Target, RNA polymerase subunit sigma-70 from the Terrabacteria group: MSRPLTSSKVDSVIDIDALTSTDPAVGLKAVHALQRFQQRMEAIHVANAREQGWSWQAIAGALGVSRQAVHQKHNRRK

Starting binder, an antibody Fv: VH: EVQLVQSGRGLVRPGGSLRLSCAASGFFFSLQVMSWVRQGPGMGLEWVSTIIVLFGNPYYVDSVKGRFTISRDNSKDTLFLHMTSLRAEDTAVYYCAKELLESMDPDGFDSWGQGTLVTVSS VL: DIVMTQSPSTLSASVGDRVTITCRASQSISNYLAWYQQKPGKAPKLLMYKASTLHTGVPSRFSGSGSGTEFTLTISSLQTDDFATYYCQKQDLLTHTFGPGTKVEIK

In silico complex, binder last:
């Protein structure tokens, strides 16, 4: 079967069609999946920053939130 | 409905190569963290490799680094494990698994493929 | 590296028994622990995660507890469907370590 779209754009943004769907059953599931993925990526980068010796204040600055917010959200992993 | 359908069994000689596949459906494949887990004959489970599917970032257990490569094709919603320099101790059933992404915390593997037996023997 | 152990390695029990399986980590893992059930020839099935959060569709007779280094899986009244091998798993964000398993056999 031939490919209908360019591989690089389809690979990166396959969920764009779902995110812009006029069907809310599709669109809301896509939005929820994206939110869960973003939260996991944030946790991974915070953990990596902590392992590299970043302070909670530096992490908060990078995320654009308060030090207290990032510490409360992520301190369980250290 | 989430499904993970794996390629069929493989038989290889020591030093040989094999590529496993795991076709995914029922979820947004690119927005996932996927893993390979193996189980030797009569043995427990051993984590092998993890990929952040969207970007392709790979992670491996030390015993397979430099020999195994995890990858994916997002256009086909398919996960791969390319194995080279195979040894007898790599003989196992290999499962692909999808992480339950309900929160930022680690959540466990909520969906598993049926398993692919890989036998490495002369 | 964190070592995961389970006890007992094998447990004989009868239908209706209360069964407790223990998982221990060599260092604190907070509550980042999952439990799986596996029957012969089948893939593992997730029972619970975050030590005590029951996965969707898992019967309420299964419960989990613990934090830090010691965790338990309890089956309040064993059913015939519950004879299987149970694995605990330390989950980090990207890497994982399984315990060696506990086989629950019919007495």
């Amino acid at each position: 079967m031939s490919r209908p779209l360019t591989s690089s754009k389809v690979d990166s943004v396959i969920d764009i069609d779902a995110l812009t769907s006029t069907d809310p059953a599709v669109g809301l599931k896509a939005v929820h999946a994206l939110q869960r993925f973003q939260q996991r990526m944030e946790a991974i980068h915070v953990a990596n920053a902590r392992e590299q010796g970043w302070s909670w204040q530096a992490i908060a600055g990078a995320l654009g939130v308060s030090r207290q917010a990032v510490h409360q959200k992520h301190n369980r992993r250290k | 409905e989430v499904q993970l359908v794996q390629s069929g069994r493989g038989l290889v000689r020591p030093g040989g190569s094999l590529r496993l596949s795991c076709a995914a459906s029922g979820f947004f494949f690119s927005l996932q963290v996927m893993s390979w887990v193996r189980q030797g004959p009569g043995m427990g489970l051993e984590w092998v490799s993890t990929i952040i599917v969207l970007f392709g970032n790979p992670y491996y257990v030390d015993s397979v680094k430099g020999r195994f490569t995890i990858s994916r094709d997002n256009s086909k919603d398919t996960l791969f494990l390319h194995m080279t320099s195979l040894r007898a101790e790599d003989t196992a059933v290999y499962y692909c698994a999808k992480e339950l992404l309900e929160s930022m915390d680690p959540d466990g593997f909520d969906s598993w493929g049926q398993g692919t037996l890989v036998t490495v023997s002369s | 590296d964190i070592v995961m152990t389970q006890s007992p390695s094998t447990l004989s029990a009868s239908v209706g028994d209360r069964v407790t399986i223990t998982c221990r980590a060599s260092q604190s893992i907070s509550n980042y622990l999952a439990w799986y059930q596996q029957k012969p020839g089948k893939a593992p099935k997730l029972l619970m995660y975050k030590a005590s959060t029951l996965h969707t569709g898992v019967p309420s007779r299964f419960s989990g507890s613990g934090s830090g280094t010691e965790f338990t899986l309890t089956i309040s009244s064993l059913q015939t469907d519950d004879f299987a091998t149970y694995y605990c798993q330390k989950q980090d964000l990207l890497t994982h370590t399984f315990g060696p398993g506990t086989k629950v056999e019919i007495k």

The site is helical. It includes a nonpolar stretch (Ala33, Leu34, Phe37, Met41, Ile44), acidic Asp11 and Asp15, and basic Arg36, Arg40, Lys73, Arg76 and Arg77. Binder residues are marked VH or VL, unmarked residues belong to the target, and numbering runs sequentially along each chain. Every structure and outcome here is computed, and none rests on a binding measurement.

## Round 1

VH Asp105, in CDR-H3, forms salt bridges with Arg76 and Arg77 and a backbone hydrogen bond to Arg40. What does VH D105G do?

Prediction: Computed binding goes down. Glycine only grazes Arg40 and Arg76, and VL packing against Arg77 is lost. The missing charge pairs probably explain the drop.

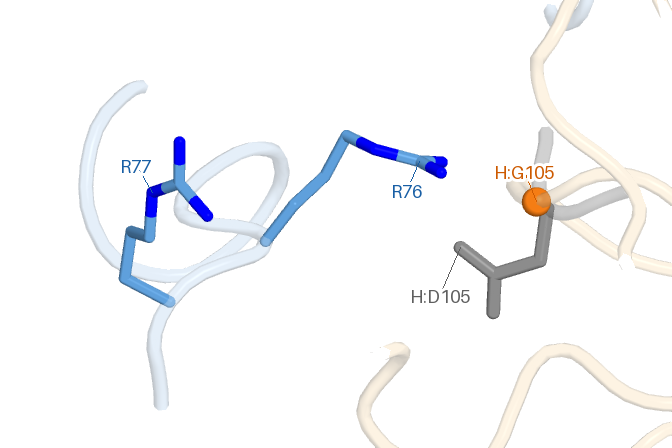
VH D105G is shown near Arg76 and Arg77, with the old side chain gray, the new one orange and target residues blue. Throughout, dashed lines are the polar contacts of just the one model drawn; the text follows the consensus of the predictions, so the two can differ.

## Round 2

VL Asn31, in CDR-L1, has no lasting target contact. How does VL N31D fare?

Prediction: Predicted binding is essentially unchanged, and the mutation is not kept. The aspartate pairs with Arg76, but an exposed salt bridge may barely repay the cost of displacing water.

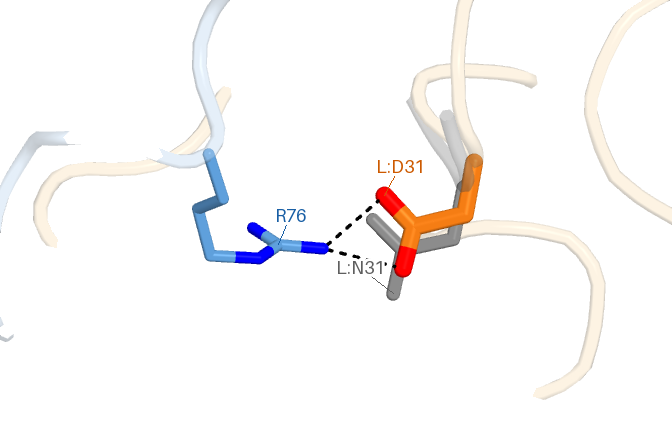
VL N31D is shown with Arg76.

## Round 3

VH Asp107, in CDR-H3, only brushes Arg40. Does the longer acid of VH D107E matter?

Prediction: The variant scores about level with the running best, which stays. Glutamate has the same charge and similarly marginal contact with Arg40.

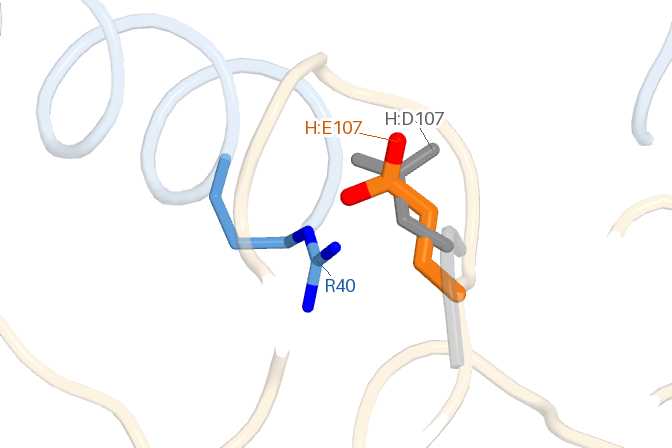
VH D107E is shown with Arg40.

## Round 4

VH D105I puts a branched hydrocarbon in place of the acid that pairs with Arg76 and Arg77. What follows?

Prediction: Predicted affinity is lower. Isoleucine finds no stable contact. Since glycine also falls short, this position seems to need the charge.

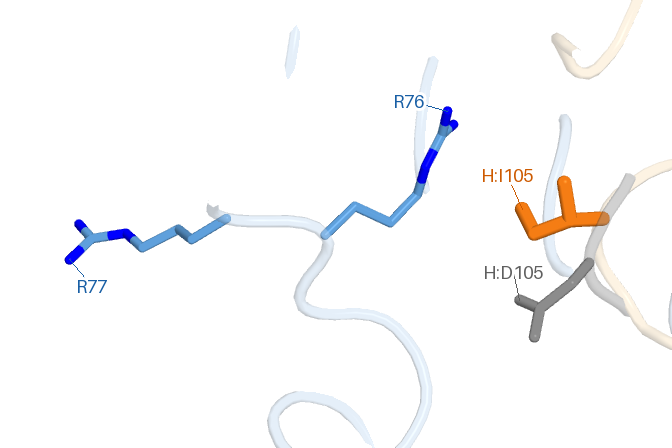
VH D105I appears beside Arg76 and Arg77.

## Round 5

In CDR-H1, VH Leu31 rests against Ala33, Leu34 and Phe37. In CDR-H3, VH Glu99 pairs with Arg40, while VH Met104 touches Gln39 and Lys73 and makes a backbone hydrogen bond to Arg40. What does VH L31F/E99D/M104E do?

Prediction: Predicted binding is improved, and this becomes the running best. VH Phe31 keeps the leucine's contacts and adds Asp15, Ile16 and Leu19, while neighboring VH Ser30 gains a backbone hydrogen bond to Asp15. VH Asp99 retains the salt bridge, and VH Glu104 stays against Gln39 and Lys73 but loses the Arg40 bond. Broader packing by the ring may help, though the three effects cannot be separated.

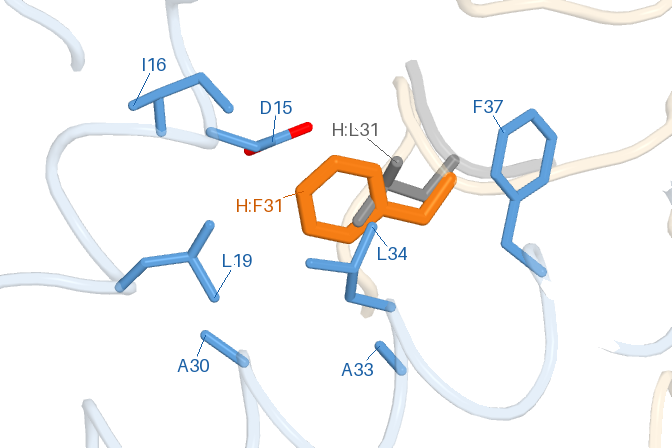
VH L31F is shown among Asp15, Ile16, Leu19, Ala33, Leu34 and Phe37.

## Round 6

VH Phe55, in CDR-H2, lies against Phe37. How does the complex respond to VH F55E?

Prediction: The mutation is predicted to stabilize the complex and is carried forward. Glutamate makes no steady contact, but VH Leu101 now reaches Phe37. That repacking may contribute, although the contacts do not clearly explain the gain.

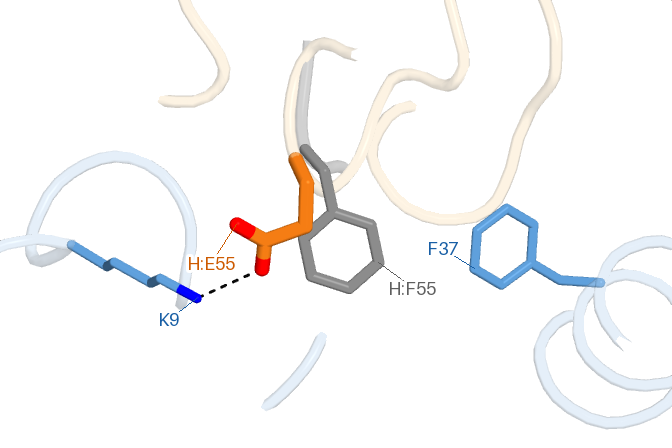
VH F55E is shown with Lys9 and Phe37.

## Round 7

In the running best, VH Asp107 now forms a salt bridge with Arg40. What is the effect of VH D107G?

Prediction: Computed binding holds about steady, and the aspartate stays. Glycine hardly reaches Arg40, so this bridge seems dispensable, perhaps because VH Asp99 also pairs with that arginine.

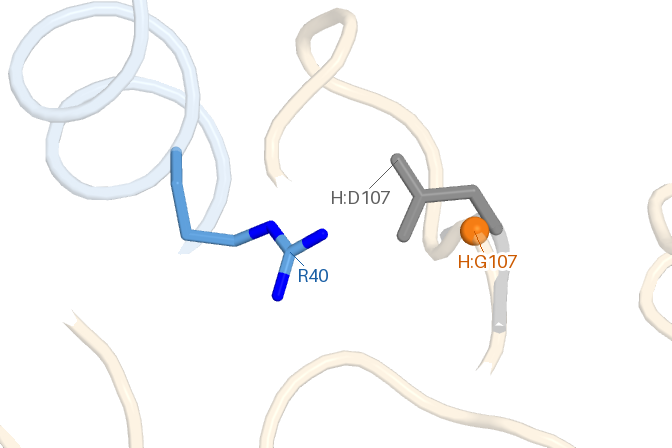
VH D107G appears beside Arg40.

## Round 8

VH Phe29, in CDR-H1, makes a backbone hydrogen bond to Asp15. What happens with VH F29N?

Prediction: The variant scores far below the running best. It cannot be placed reliably on the target, so its contacts are unknown. Asparagine could make the same backbone bond, which suggests that the ring matters for another reason, possibly by supporting the loop.

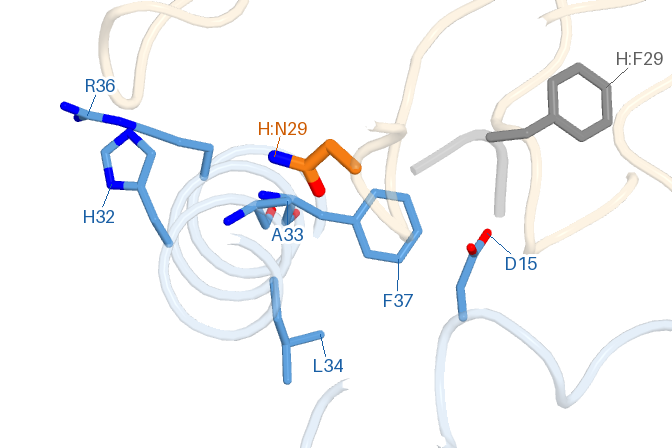
VH F29N is laid onto the earlier design's pose, near Asp15, Ala33, Leu34 and Phe37.

## Round 9

VH Ile52, in CDR-H2, sits against Phe37 and Met41. What does VH I52T bring?

Prediction: Predicted affinity is much lower, and no dependable binding arrangement emerges. Threonine is also branched, but is probably too small and polar for this greasy patch.

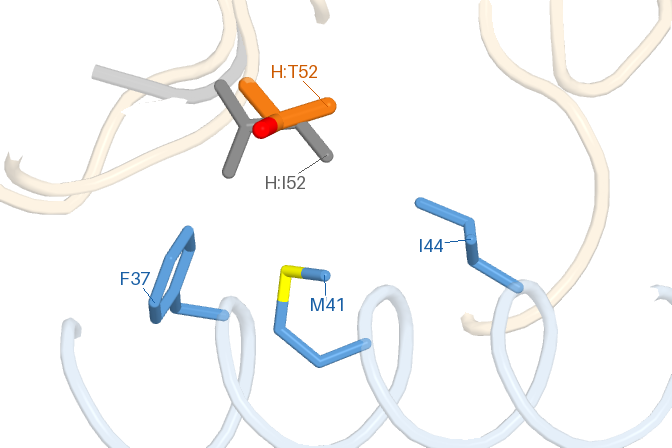
VH I52T is overlaid on the earlier design's pose, with Phe37, Met41 and Ile44.

## Round 10

VH Val33, in CDR-H1, makes only glancing contact with Arg40. How does VH V33F compare?

Prediction: Computed binding goes up, giving a new running best. The ring meets Phe37, Arg40, Met41 and Ile44, apparently filling space that valine leaves empty. VH Ser103 gains a backbone hydrogen bond to Arg40, while VH Phe29 loses its bond to Asp15.

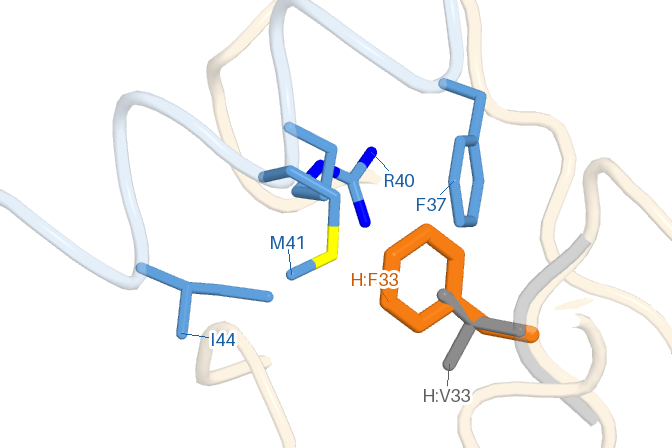
VH V33F is shown among Phe37, Arg40, Met41 and Ile44.

## Round 11

In CDR-H3, VH Leu101 contacts Arg36, Phe37 and Arg40, and VH Glu102 has a backbone hydrogen bond to Arg36. VL Leu94, in CDR-L3, touches Ile44. What comes of VH L101P/E102S with VL L94F?

Prediction: Predicted binding is sharply reduced. Both VH positions still engage Arg36 and VL Phe94 touches Ile44, but proline gives up Phe37 and Arg40. VH Ser103 and VH Asp105 also lose their backbone bonds to Arg40. Proline may distort the loop, though its effect is not isolated.

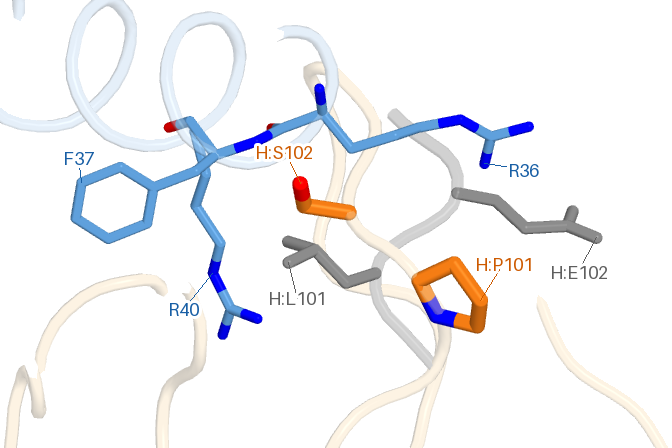
VH L101P/E102S is shown with Arg36, Phe37 and Arg40.

## Round 12

VH Phe29 now only skims Asp15. What does VH F29N do in this setting?

Prediction: Computed binding again drops steeply, with no trustworthy placement on the target. So little direct contact is at stake that a structural role for the ring looks more likely.

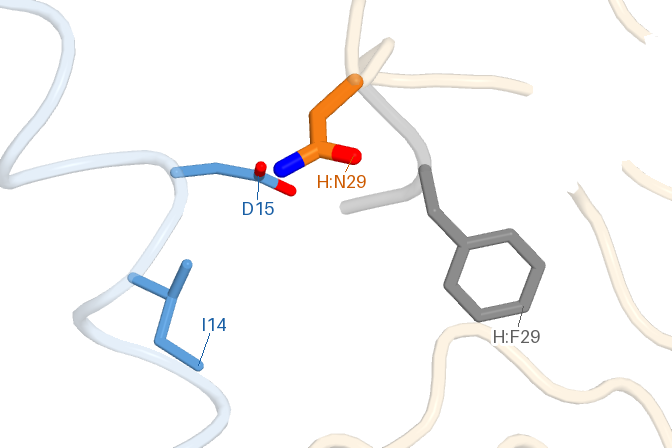
VH F29N is laid onto the earlier design's pose, beside Ile14 and Asp15.

## Round 13

VH Phe33 contacts Phe37, Arg40, Met41 and Ile44. VH Leu54, in CDR-H2, touches Phe37, and VL Leu94 touches Ile44. How does VH F33M/L54I with VL L94F fare?

Prediction: The combination is predicted to destabilize the complex greatly. VH Met33 keeps only Ile44, whereas VH Ile54 holds Phe37 and VL Phe94 adds Ala47 and Asn48. Losing the VH ring is a plausible cause, but the other mutations may share responsibility.

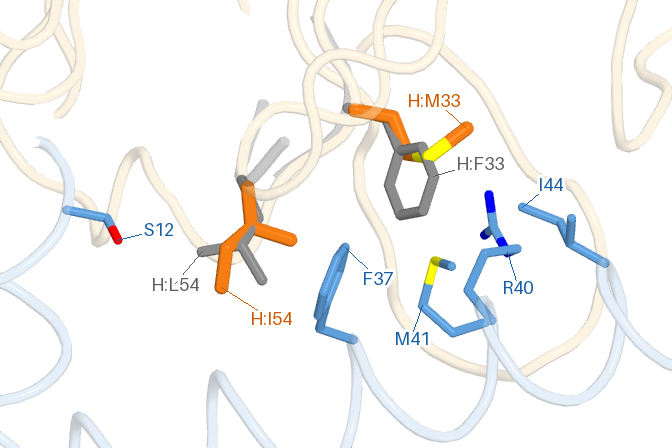
VH F33M/L54I is shown with Phe37, Arg40, Met41 and Ile44.

## Round 14

VH Leu101 lies against Arg36, Phe37 and Arg40. What happens when VH L101E places an acid there?

Prediction: Predicted affinity is lower. Glutamate retains only Arg36, and Arg40 loses its bonds to VH Ser103, VH Asp105 and VH Asp107. Despite the nearby positive charges, nonpolar packing seems to suit this position better.

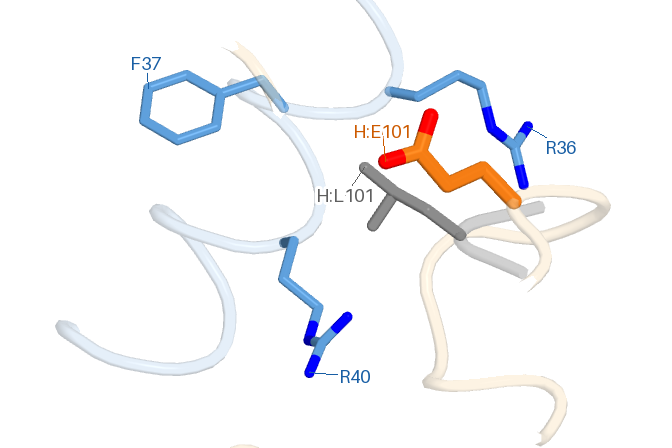
VH L101E appears among Arg36, Phe37 and Arg40.

## Round 15

VL Ser30, in CDR-L1, scarcely contacts Arg76. Does VL S30G change anything?

Prediction: Predicted binding is about the same, and the serine is retained. Glycine has no persistent target contact, consistent with a peripheral position.

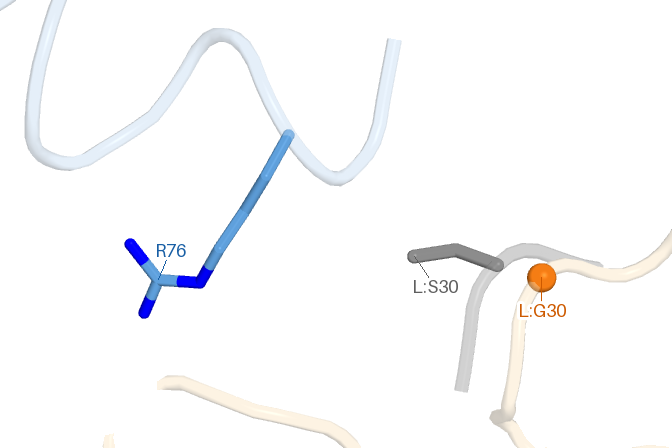
VL S30G is shown with Arg76.

## Round 16

VH Phe31 spans Asp15, Leu19, Ala33, Leu34 and Phe37. What is the effect of VH F31V?

Prediction: Computed binding goes down markedly. Valine touches Ile14, Ala33 and Phe37 but misses the others, and VH Ser30 loses its hydrogen bonds to Asp15. A large side chain probably helps seat the whole loop.

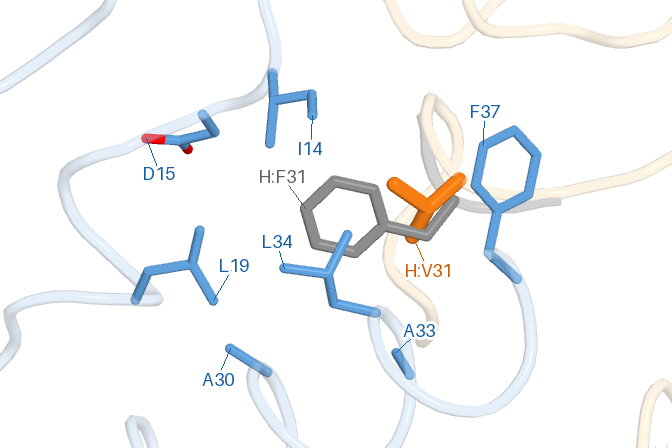
VH F31V is shown among Ile14, Asp15, Leu19, Ala33, Leu34 and Phe37.

## Round 17

VH F33T replaces the ring that meets Phe37, Arg40, Met41 and Ile44. What results?

Prediction: This variant scores far below the running best, and its position on the target is uncertain. Threonine is about the size of valine and more polar, so it likely cannot cover this patch.

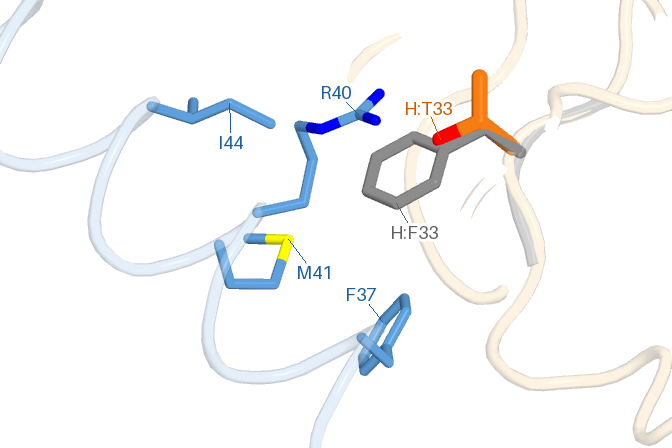
VH F33T is overlaid on the earlier design's pose, with Phe37, Arg40, Met41 and Ile44.

## Round 18

VH L101H substitutes a polar ring for the leucine against Arg36, Phe37 and Arg40. How does it compare?

Prediction: Predicted binding is reduced. Histidine contacts Arg36 and makes a backbone hydrogen bond to it, but Arg40 loses its links to VH Ser103 and VH Asp107. Like proline and glutamate, histidine forfeits the packing against Phe37 and Arg40, a likely common weakness.

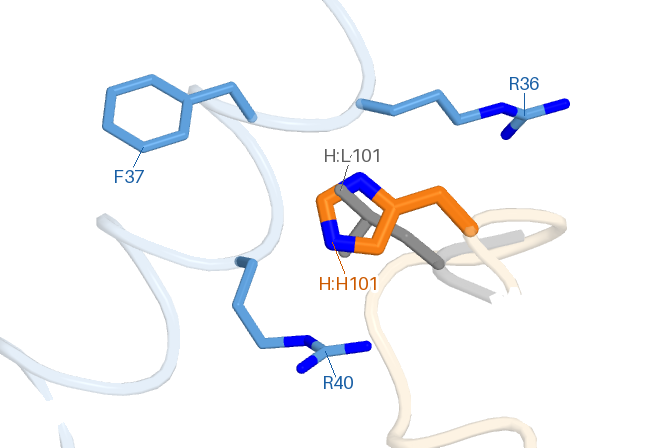
VH L101H is shown with Arg36, Phe37 and Arg40.

## The resulting design

The overall best comes from round 10 and carries VH L31F/V33F/F55E/E99D/M104E, with VL unaltered. Its predicted affinity is much higher than the starting design's, and its interface is modelled with moderate confidence.

Final sequence: VH: EVQLVQSGRGLVRPGGSLRLSCAASGFFFSFQFMSWVRQGPGMGLEWVSTIIVLEGNPYYVDSVKGRFTISRDNSKDTLFLHMTSLRAEDTAVYYCAKDLLESEDPDGFDSWGQGTLVTVSS VL: DIVMTQSPSTLSASVGDRVTITCRASQSISNYLAWYQQKPGKAPKLLMYKASTLHTGVPSRFSGSGSGTEFTLTISSLQTDDFATYYCQKQDLLTHTFGPGTKVEIK

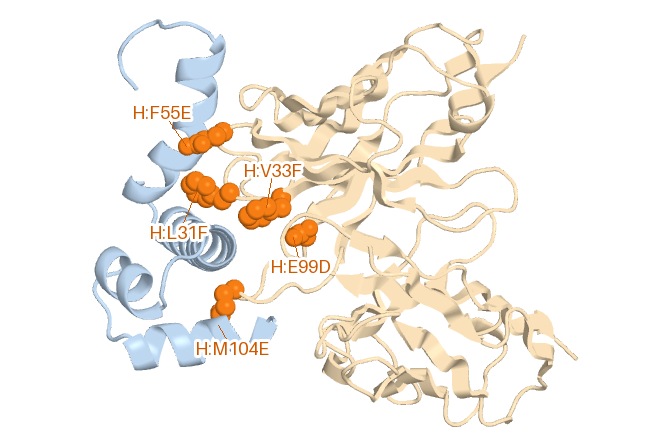
The final complex shows the target in pale blue and the binder in pale orange, with mutated side chains as orange spheres.

The predictions favor nonpolar coverage around Phe37: phenylalanine at VH positions 31 and 33, with aliphatic side chains such as VH Ile52 and VH Leu101. They also favor keeping VH Phe29, probably for loop support, and VH Asp105 opposite Arg76 and Arg77. Not every hydrophobic contact is needed, since glutamate scores above phenylalanine at VH position 55.

Changes tried at VH position 107 and VL positions 30 and 31 make little computed difference, even when a salt bridge comes or goes. The predictions argue against shrinking the CDR-H1 aromatics, putting polar residues at VH positions 52 or 101, and removing the charge at VH position 105.